# Designing a minibinder against a Trm112 family protein

The target was a Trm112 family protein from the TACK group.

Target sequence: MKYRLLNFLACPYCKDKGFPLRLIVFEERVYEKRRPRVEKKPLCDLYCGYLRKFVKDLEEEPPCEECLKREVVTGILYCPNCGRWYPIIDEIPRLLPDKYRKAKEDKEFLERYRDKLPPEILYEGKPHNLKSR

Starting binder sequence: QSVYEELKKAYNQALKDEKAGFKKLEELIEKLESGEKKHLLESELFQDDLKKMIKMLKIMFEYRKKHENQ

In silico complex, binder last:
Amino acid sequence: MKYRLLNFLACPYCKDKGFPLRLIVFEERVYEKRRPRVEKKPLCDLYCGYLRKFVKDLEEEPPCEECLKREVVTGILYCPNCGRWYPIIDEIPRLLPDKYRKAKEDKEFLERYRDKLPPEILYEGKPHNLKSR
Amino acid sequence: QSVYEELKKAYNQALKDEKAGFKKLEELIEKLESGEKKHLLESELFQDDLKKMIKMLKIMFEYRKKHENQ
Repeated sequence: MKYRLLNFLACPYCKDKGFPLRLIVFEERVYEKRRPRVEKKPLCDLYCGYLRKFVKDLEEEPPCEECLKREVVTGILYCPNCGRWYPIIDEIPRLLPDKYRKAKEDKEFLERYRDKLPPEILYEGKPHNLKSR
Repeated sequence: QSVYEELKKAYNQALKDEKAGFKKLEELIEKLESGEKKHLLESELFQDDLKKMIKMLKIMFEYRKKHENQ
């Protein structure tokens, strides 16, 4: 997933109130051979996912060429409005409704990345967390 | 931009009306992959973002299918 994709994603449950989703990166791949053409900076209209700031709040040009060389391989998208979390696996965000989420798979994912996650996601995140069955 | 909005609308419809919404979304993905809506693919960067969104939606279909088989 490129950081700019955050401009097009929102919490499936909260809609506009779940934008932008909070990104936590576990694994990033850098494609050093990419030569992205950036005709304007900031490239994004609303949110700079790389700097974790709204475009209106930027004080200097974001490094869009460096941003576009990067893919989030593994991470989490978190909705601060409802507390739902969604994994990024193999560069693809998995924005699934609760009924398609498997508790065992979700808990295994959280356990694997426990050291990189805050307690509000690990123990209070939805639909599944390390306190739930 | 309009292709992103079409995908976002179709995804939200699929969450609301699973049967009809998923069918519409599947049809839109097929058109985009076949190049039928090639004029909506304005840049190489946009095409990459679109591919990621399409994969995201295909994975959701696989999870839905598994859910229906239980």

All structures and effects on binding described here were computed, not measured.

## The binder's loop and helix 4

The first step changed G to P at position 21, in a binder loop, and was predicted to leave binding about the same. Neither residue made a lasting contact with the target, and the loss of packing between binder Y11 and target P12 had no apparent cost. The change was not kept.

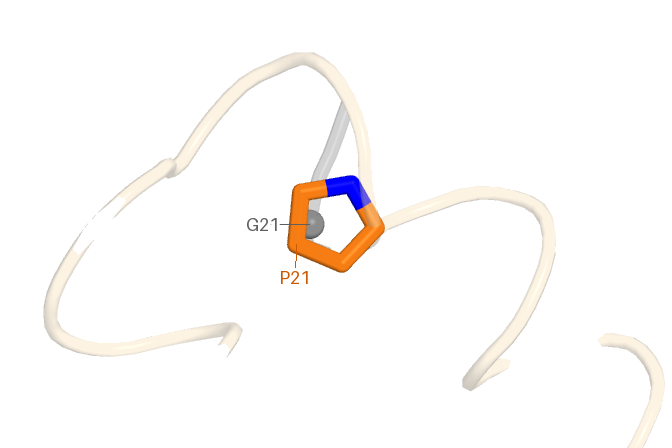
G to P at position 21, with no target residue near enough to draw; close-ups show old side chains in gray, new ones in orange and target residues in blue. The close-ups each come from a single predicted structure, whose polar contacts are dashed; the discussion ignores those that don't recur across predictions.

Changing K to S at position 55, in helix 4, was expected neither to help nor to hurt. Serine rested against target I92 as lysine had, suggesting that this contact needed no long or charged side chain. A salt bridge from binder E18 to target K99 disappeared. The starting design stayed.

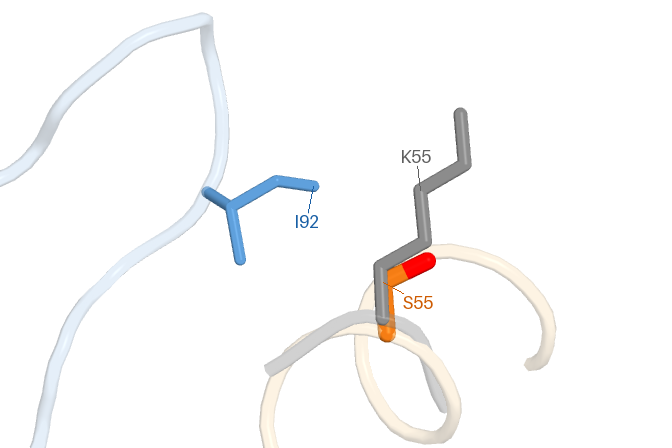
K to S at position 55, with target I92.

Next came Y to F at position 4, in helix 1, and I to W at position 59, in helix 4. The pair was predicted to diminish binding and was dropped. Y4 had touched target F8, and I59 had lain against target I92 and R94, but the variant could not be placed reliably. Either the missing hydroxyl or the bulkier tryptophan might have been responsible.

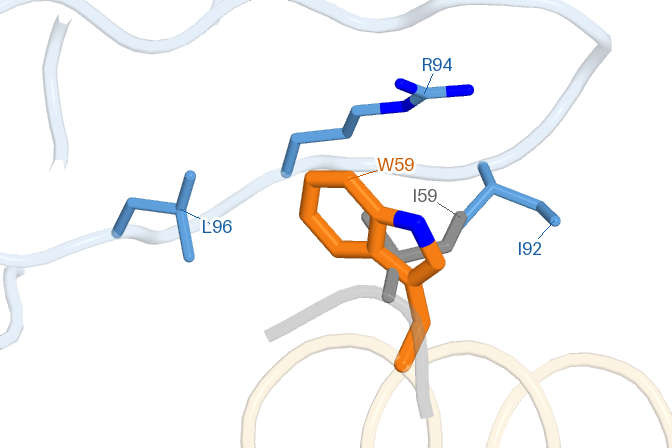
I to W at position 59, with target I92, R94 and L96.

With L to E at position 45, in helix 4, predicted binding was essentially unchanged. Leucine had met target K2, R4 and L68, whereas glutamate met target P36, and other contacts came and went. The site apparently tolerated a negative charge, but leucine was retained.

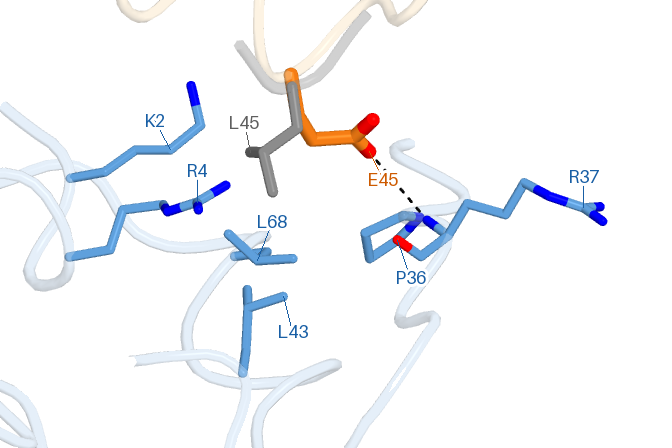
L to E at position 45, with target residues including K2, R4, P36 and L68.

Two changes in helix 4, K to R at position 52 and M to N at position 53, were expected to hurt severely. K52 had formed salt bridges with target E71 and E91 and touched target I92, while M53 had covered target L5. No dependable complex emerged, and both changes were discarded. Arginine preserved the charge, so its different shape or the loss of methionine's nonpolar surface may have been the cause.

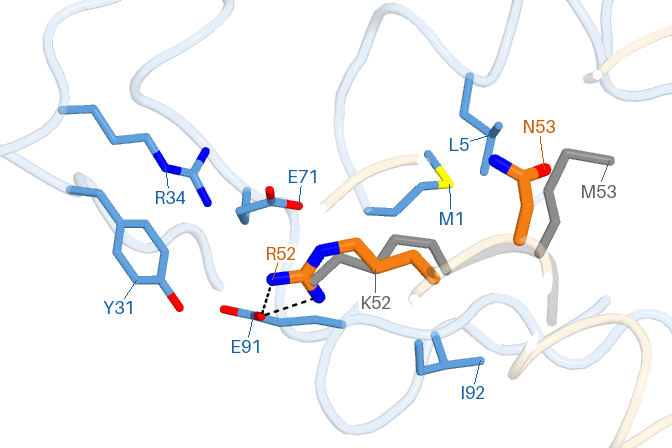
K to R at position 52 and M to N at position 53, with target residues including L5, E71, E91 and I92.

On its own, I to S at position 59 was predicted to diminish binding and was rejected. The binder's placement became uncertain. A small, polar serine probably could not replace isoleucine's packing against target I92 and R94.

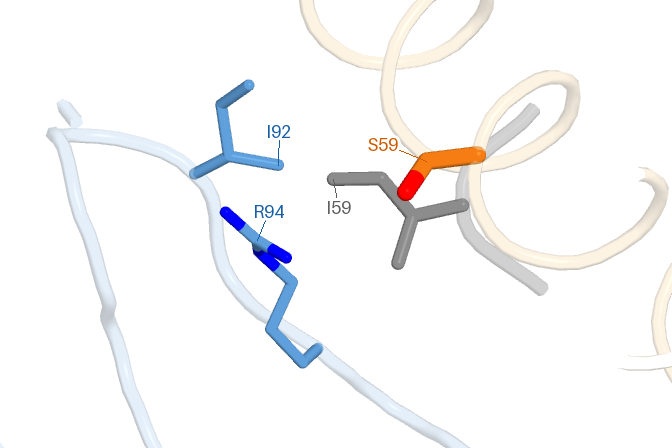
I to S at position 59, with target I92 and R94.

## Helix 1 and the charged positions

The following step changed L to F at position 7, in helix 1, and was predicted to boost binding. Leucine had made no persistent contact, but phenylalanine reached target F8. Pairing the two aromatic rings plausibly outweighed the loss of binder Y11's contact with target P12 and a new approach of like charges, binder K52 and target K2. This became the best design so far.

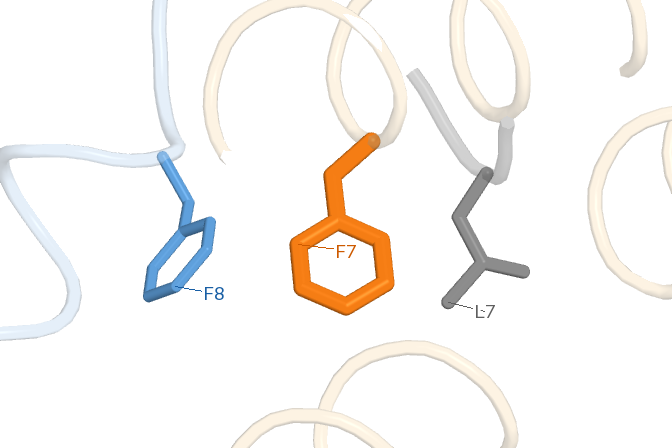
L to F at position 7, with target F8.

On that background, L to R at position 45 and K to G at position 52 were expected to hurt greatly, and neither was kept. L45 had lain against target K2, R4 and L68, and K52 had paired with target E71 and touched target I92. The variant had no trustworthy bound arrangement. Arginine may have been repelled by the positive target residues, while glycine removed a salt bridge and could have loosened the helix.

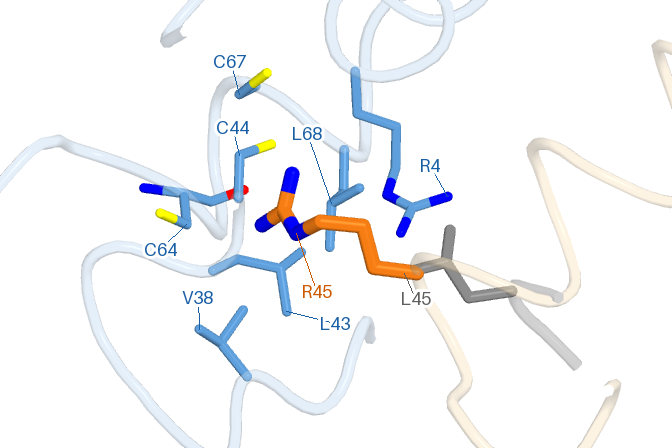
L to R at position 45, laid onto the earlier design's pose, with target residues including R4, L43 and L68.

Changing K to H at position 23, in the loop, and E to K at position 42, in helix 3, was expected to help. Neither position held a consistent contact before or after, so direct contacts did not explain the gain. Elsewhere, binder Y4, L45 and K52 gained packing against target D45, L43 and L5, respectively. Both changes joined F7 in the best design so far.

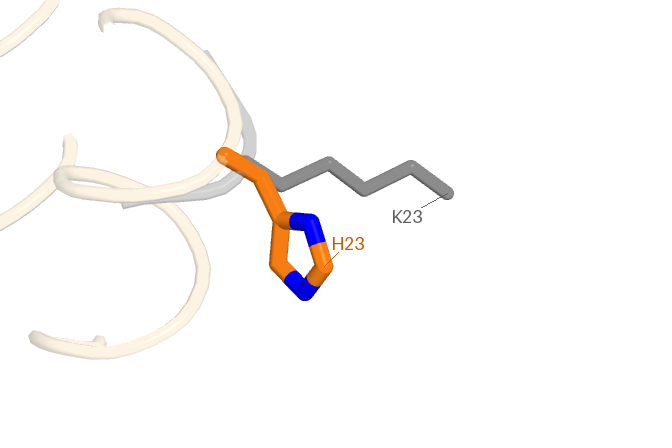
K to H at position 23, with no target residue near enough to draw.

Together, Y to F at position 11, in helix 1, and H to Q at position 67, in helix 4, were predicted to diminish binding sharply. F11 still touched target L95 but lacked the hydroxyl that had hydrogen-bonded to its backbone. Q67 preserved histidine's contact with target Y100 and added a hydrogen bond to the backbone of target K99. Binder Y4 and F7 also lost contacts, hinting that helix 1 sat less securely, although neither change was tested alone. Both were dropped.

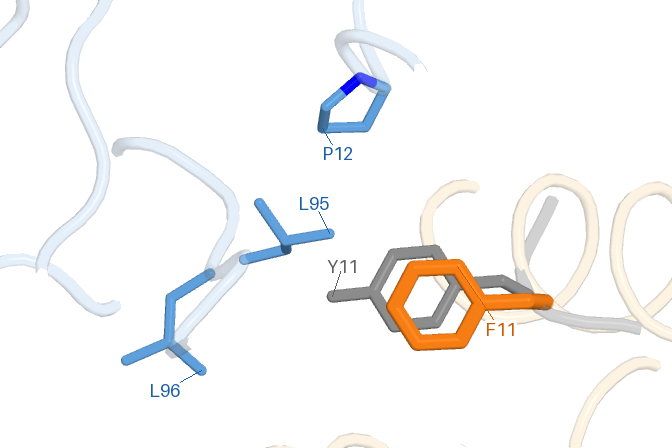
Y to F at position 11, with target P12, L95 and L96.

In helix 1, K to E at position 9 and Q to E at position 13 were expected to hurt and were not adopted. Neither site engaged the target in either design. The added negative charge may have acted indirectly: among other rearrangements, binder F7 parted from target F8, and binder Y4 exchanged target N7 and D45 for R4.

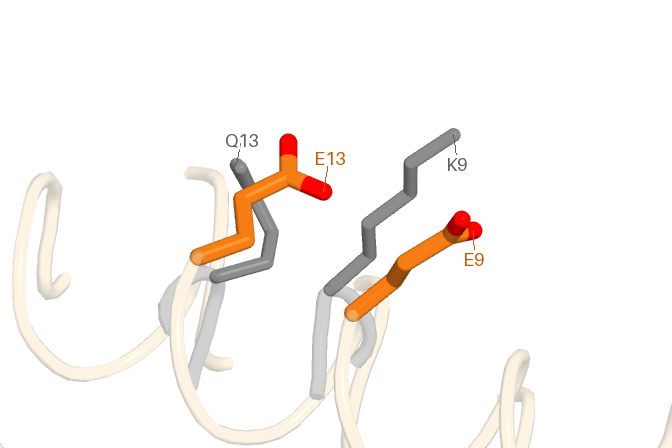
K to E at position 9 and Q to E at position 13, with no target residue near enough to draw.

## The loop after helix 1, alongside helix 4

The next step changed L to E at position 15 and D to E at position 17, both in the loop, and was predicted to boost binding greatly. L15 had rested on target P12 and P97, whereas E15 only grazed target K99 and Y100. D17 had lacked a regular partner, but E17, longer by one methylene group, lay against target P97 and K99 and formed a salt bridge with the lysine.

The binder also shifted on the target. Its E18 gained packing and a hydrogen bond with target Y100, its A20 met target P12, and its Y4 left target N7, F8 and D45. The gain probably reflected this reseating, which either change could have encouraged. Both entered the best design so far.

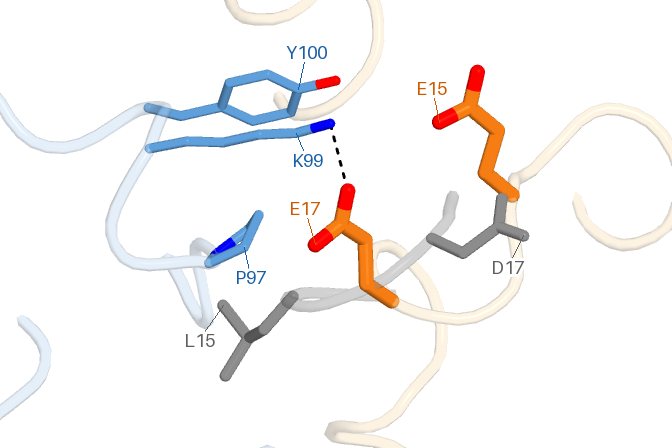
L to E at position 15 and D to E at position 17, with the old binder laid onto the new pose beside target P97, K99 and Y100.

G to Y at position 21, combined with I to Y at position 59, was expected to hurt. G21 had shared a backbone hydrogen bond with target A10. Y21 instead spread over target P12, Y13, L95, L96 and P97, bonding to the backbone of both leucines, while Y59 kept isoleucine's partners. However, binder E17 lost its hold on target P97 and K99. That loss, or the bulk at position 59, may have outweighed the new contacts, and the pair was set aside.

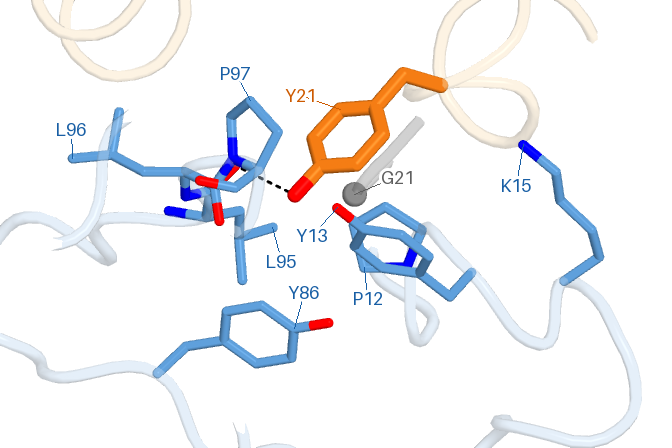
G to Y at position 21, with the old binder laid onto the new pose and target residues including P12, Y13, L95, L96 and P97.

Changing F to L at position 22, in the loop, and I to G at position 59 was predicted to diminish binding steeply. F22 had only brushed target F8 and L9, whereas I59 had sat against target I92 and R94. The variant could not be positioned with confidence and was discarded. Losing the isoleucine was a plausible cause, given the earlier serine result, but F22 might also have supported the loop.

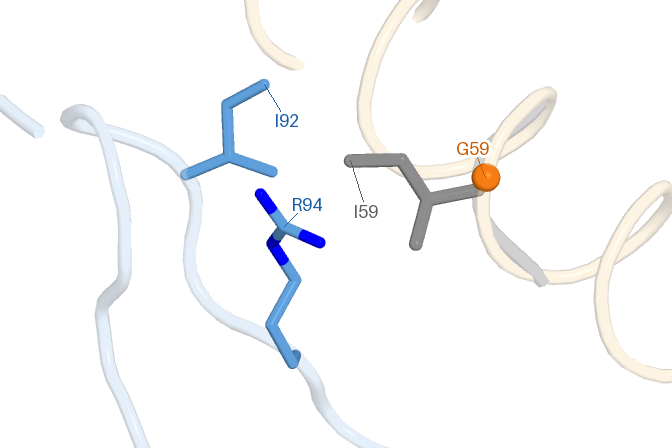
I to G at position 59, with target I92 and R94.

No appreciable effect was predicted for H to Y at position 23 with D to Y at position 48, in helix 4. Since the shift, H23 had nestled against target F8, L9, A10 and F19 and hydrogen-bonded to the backbone of target N7 and F8. Y23 kept all but the N7 bond and also touched target D16. Y48 gave up a salt bridge with target K2 but replaced a like-charge approach to target E71 with a hydrogen bond. These trades may have cancelled, and neither change was kept.

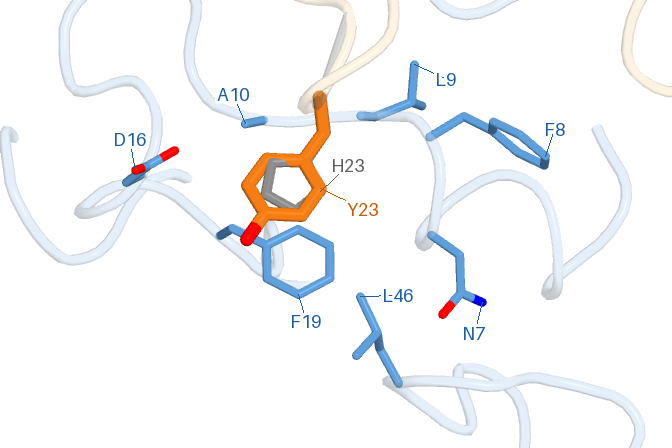
H to Y at position 23, with target residues including N7, F8, L9, A10, D16 and F19.

G to M at position 21 and H to Q at position 23 were expected to make little difference. M21 traded the backbone bond with target A10 for packing against target P12 and P97, and Q23 left histidine's partners for target K15. Binder F22 and K24 gained contacts as E17 and E18 lost some, suggesting that the loop had another, comparable way to sit. The best design so far stood.

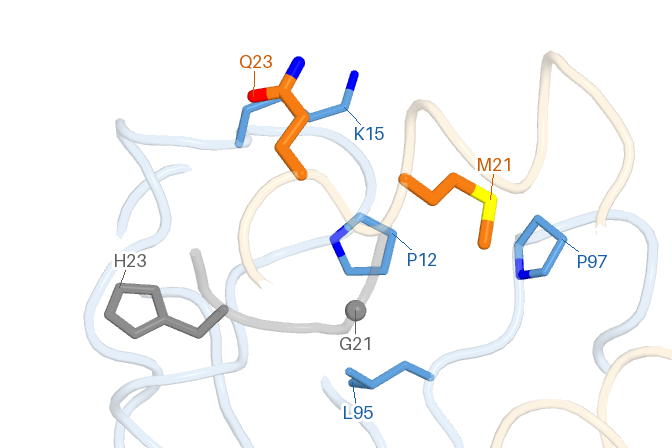
G to M at position 21 and H to Q at position 23, with the old binder laid onto the new pose beside target P12, K15, L95 and P97.

## The whole interface

The best design overall carried F7, E15, E17, H23 and K42. It was predicted to bind far better than the start, and its interface was modelled with confidence.

Final binder sequence: QSVYEEFKKAYNQAEKEEKAGFHKLEELIEKLESGEKKHLLKSELFQDDLKKMIKMLKIMFEYRKKHENQ

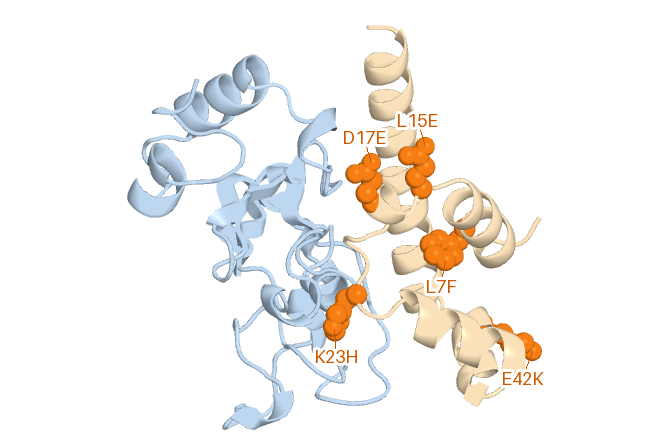
The final complex, with the target in pale blue, the binder in pale orange and side chains that differ from the start as orange spheres.

The predictions favored a helix 4 that combined complementary charges with nonpolar packing. Binder D48 and D49 paired with target K2 and R4, and binder K52 with target E71 and E91. Binder F46 and M53 covered target F8, while binder M56, I59, M60 and Y63 followed the target from I92 to Y100. Isoleucine was preferred at position 59: every variant replacing it fared worse, although only serine was tested alone. Replacing K52 also looked risky, but was tried only alongside other changes. Positions 45 and 55 tolerated glutamate and serine, respectively.

In the loop, the predictions favored glutamates at positions 15 and 17 together, with binder E17 meeting target K99 and binder E18 meeting target Y100. Binder G21 and H23 supplied hydrogen bonds to the target backbone, though some replacements did about as well. Before the shift, an aromatic residue at position 7 was expected to help, while the acidic pair at positions 9 and 13 and the combination of F11 with Q67 were disfavored. Overall, the predictions favored preserving the packing and salt bridges of helix 4 while seating the acidic loop, and did not reward extra contacts for their own sake.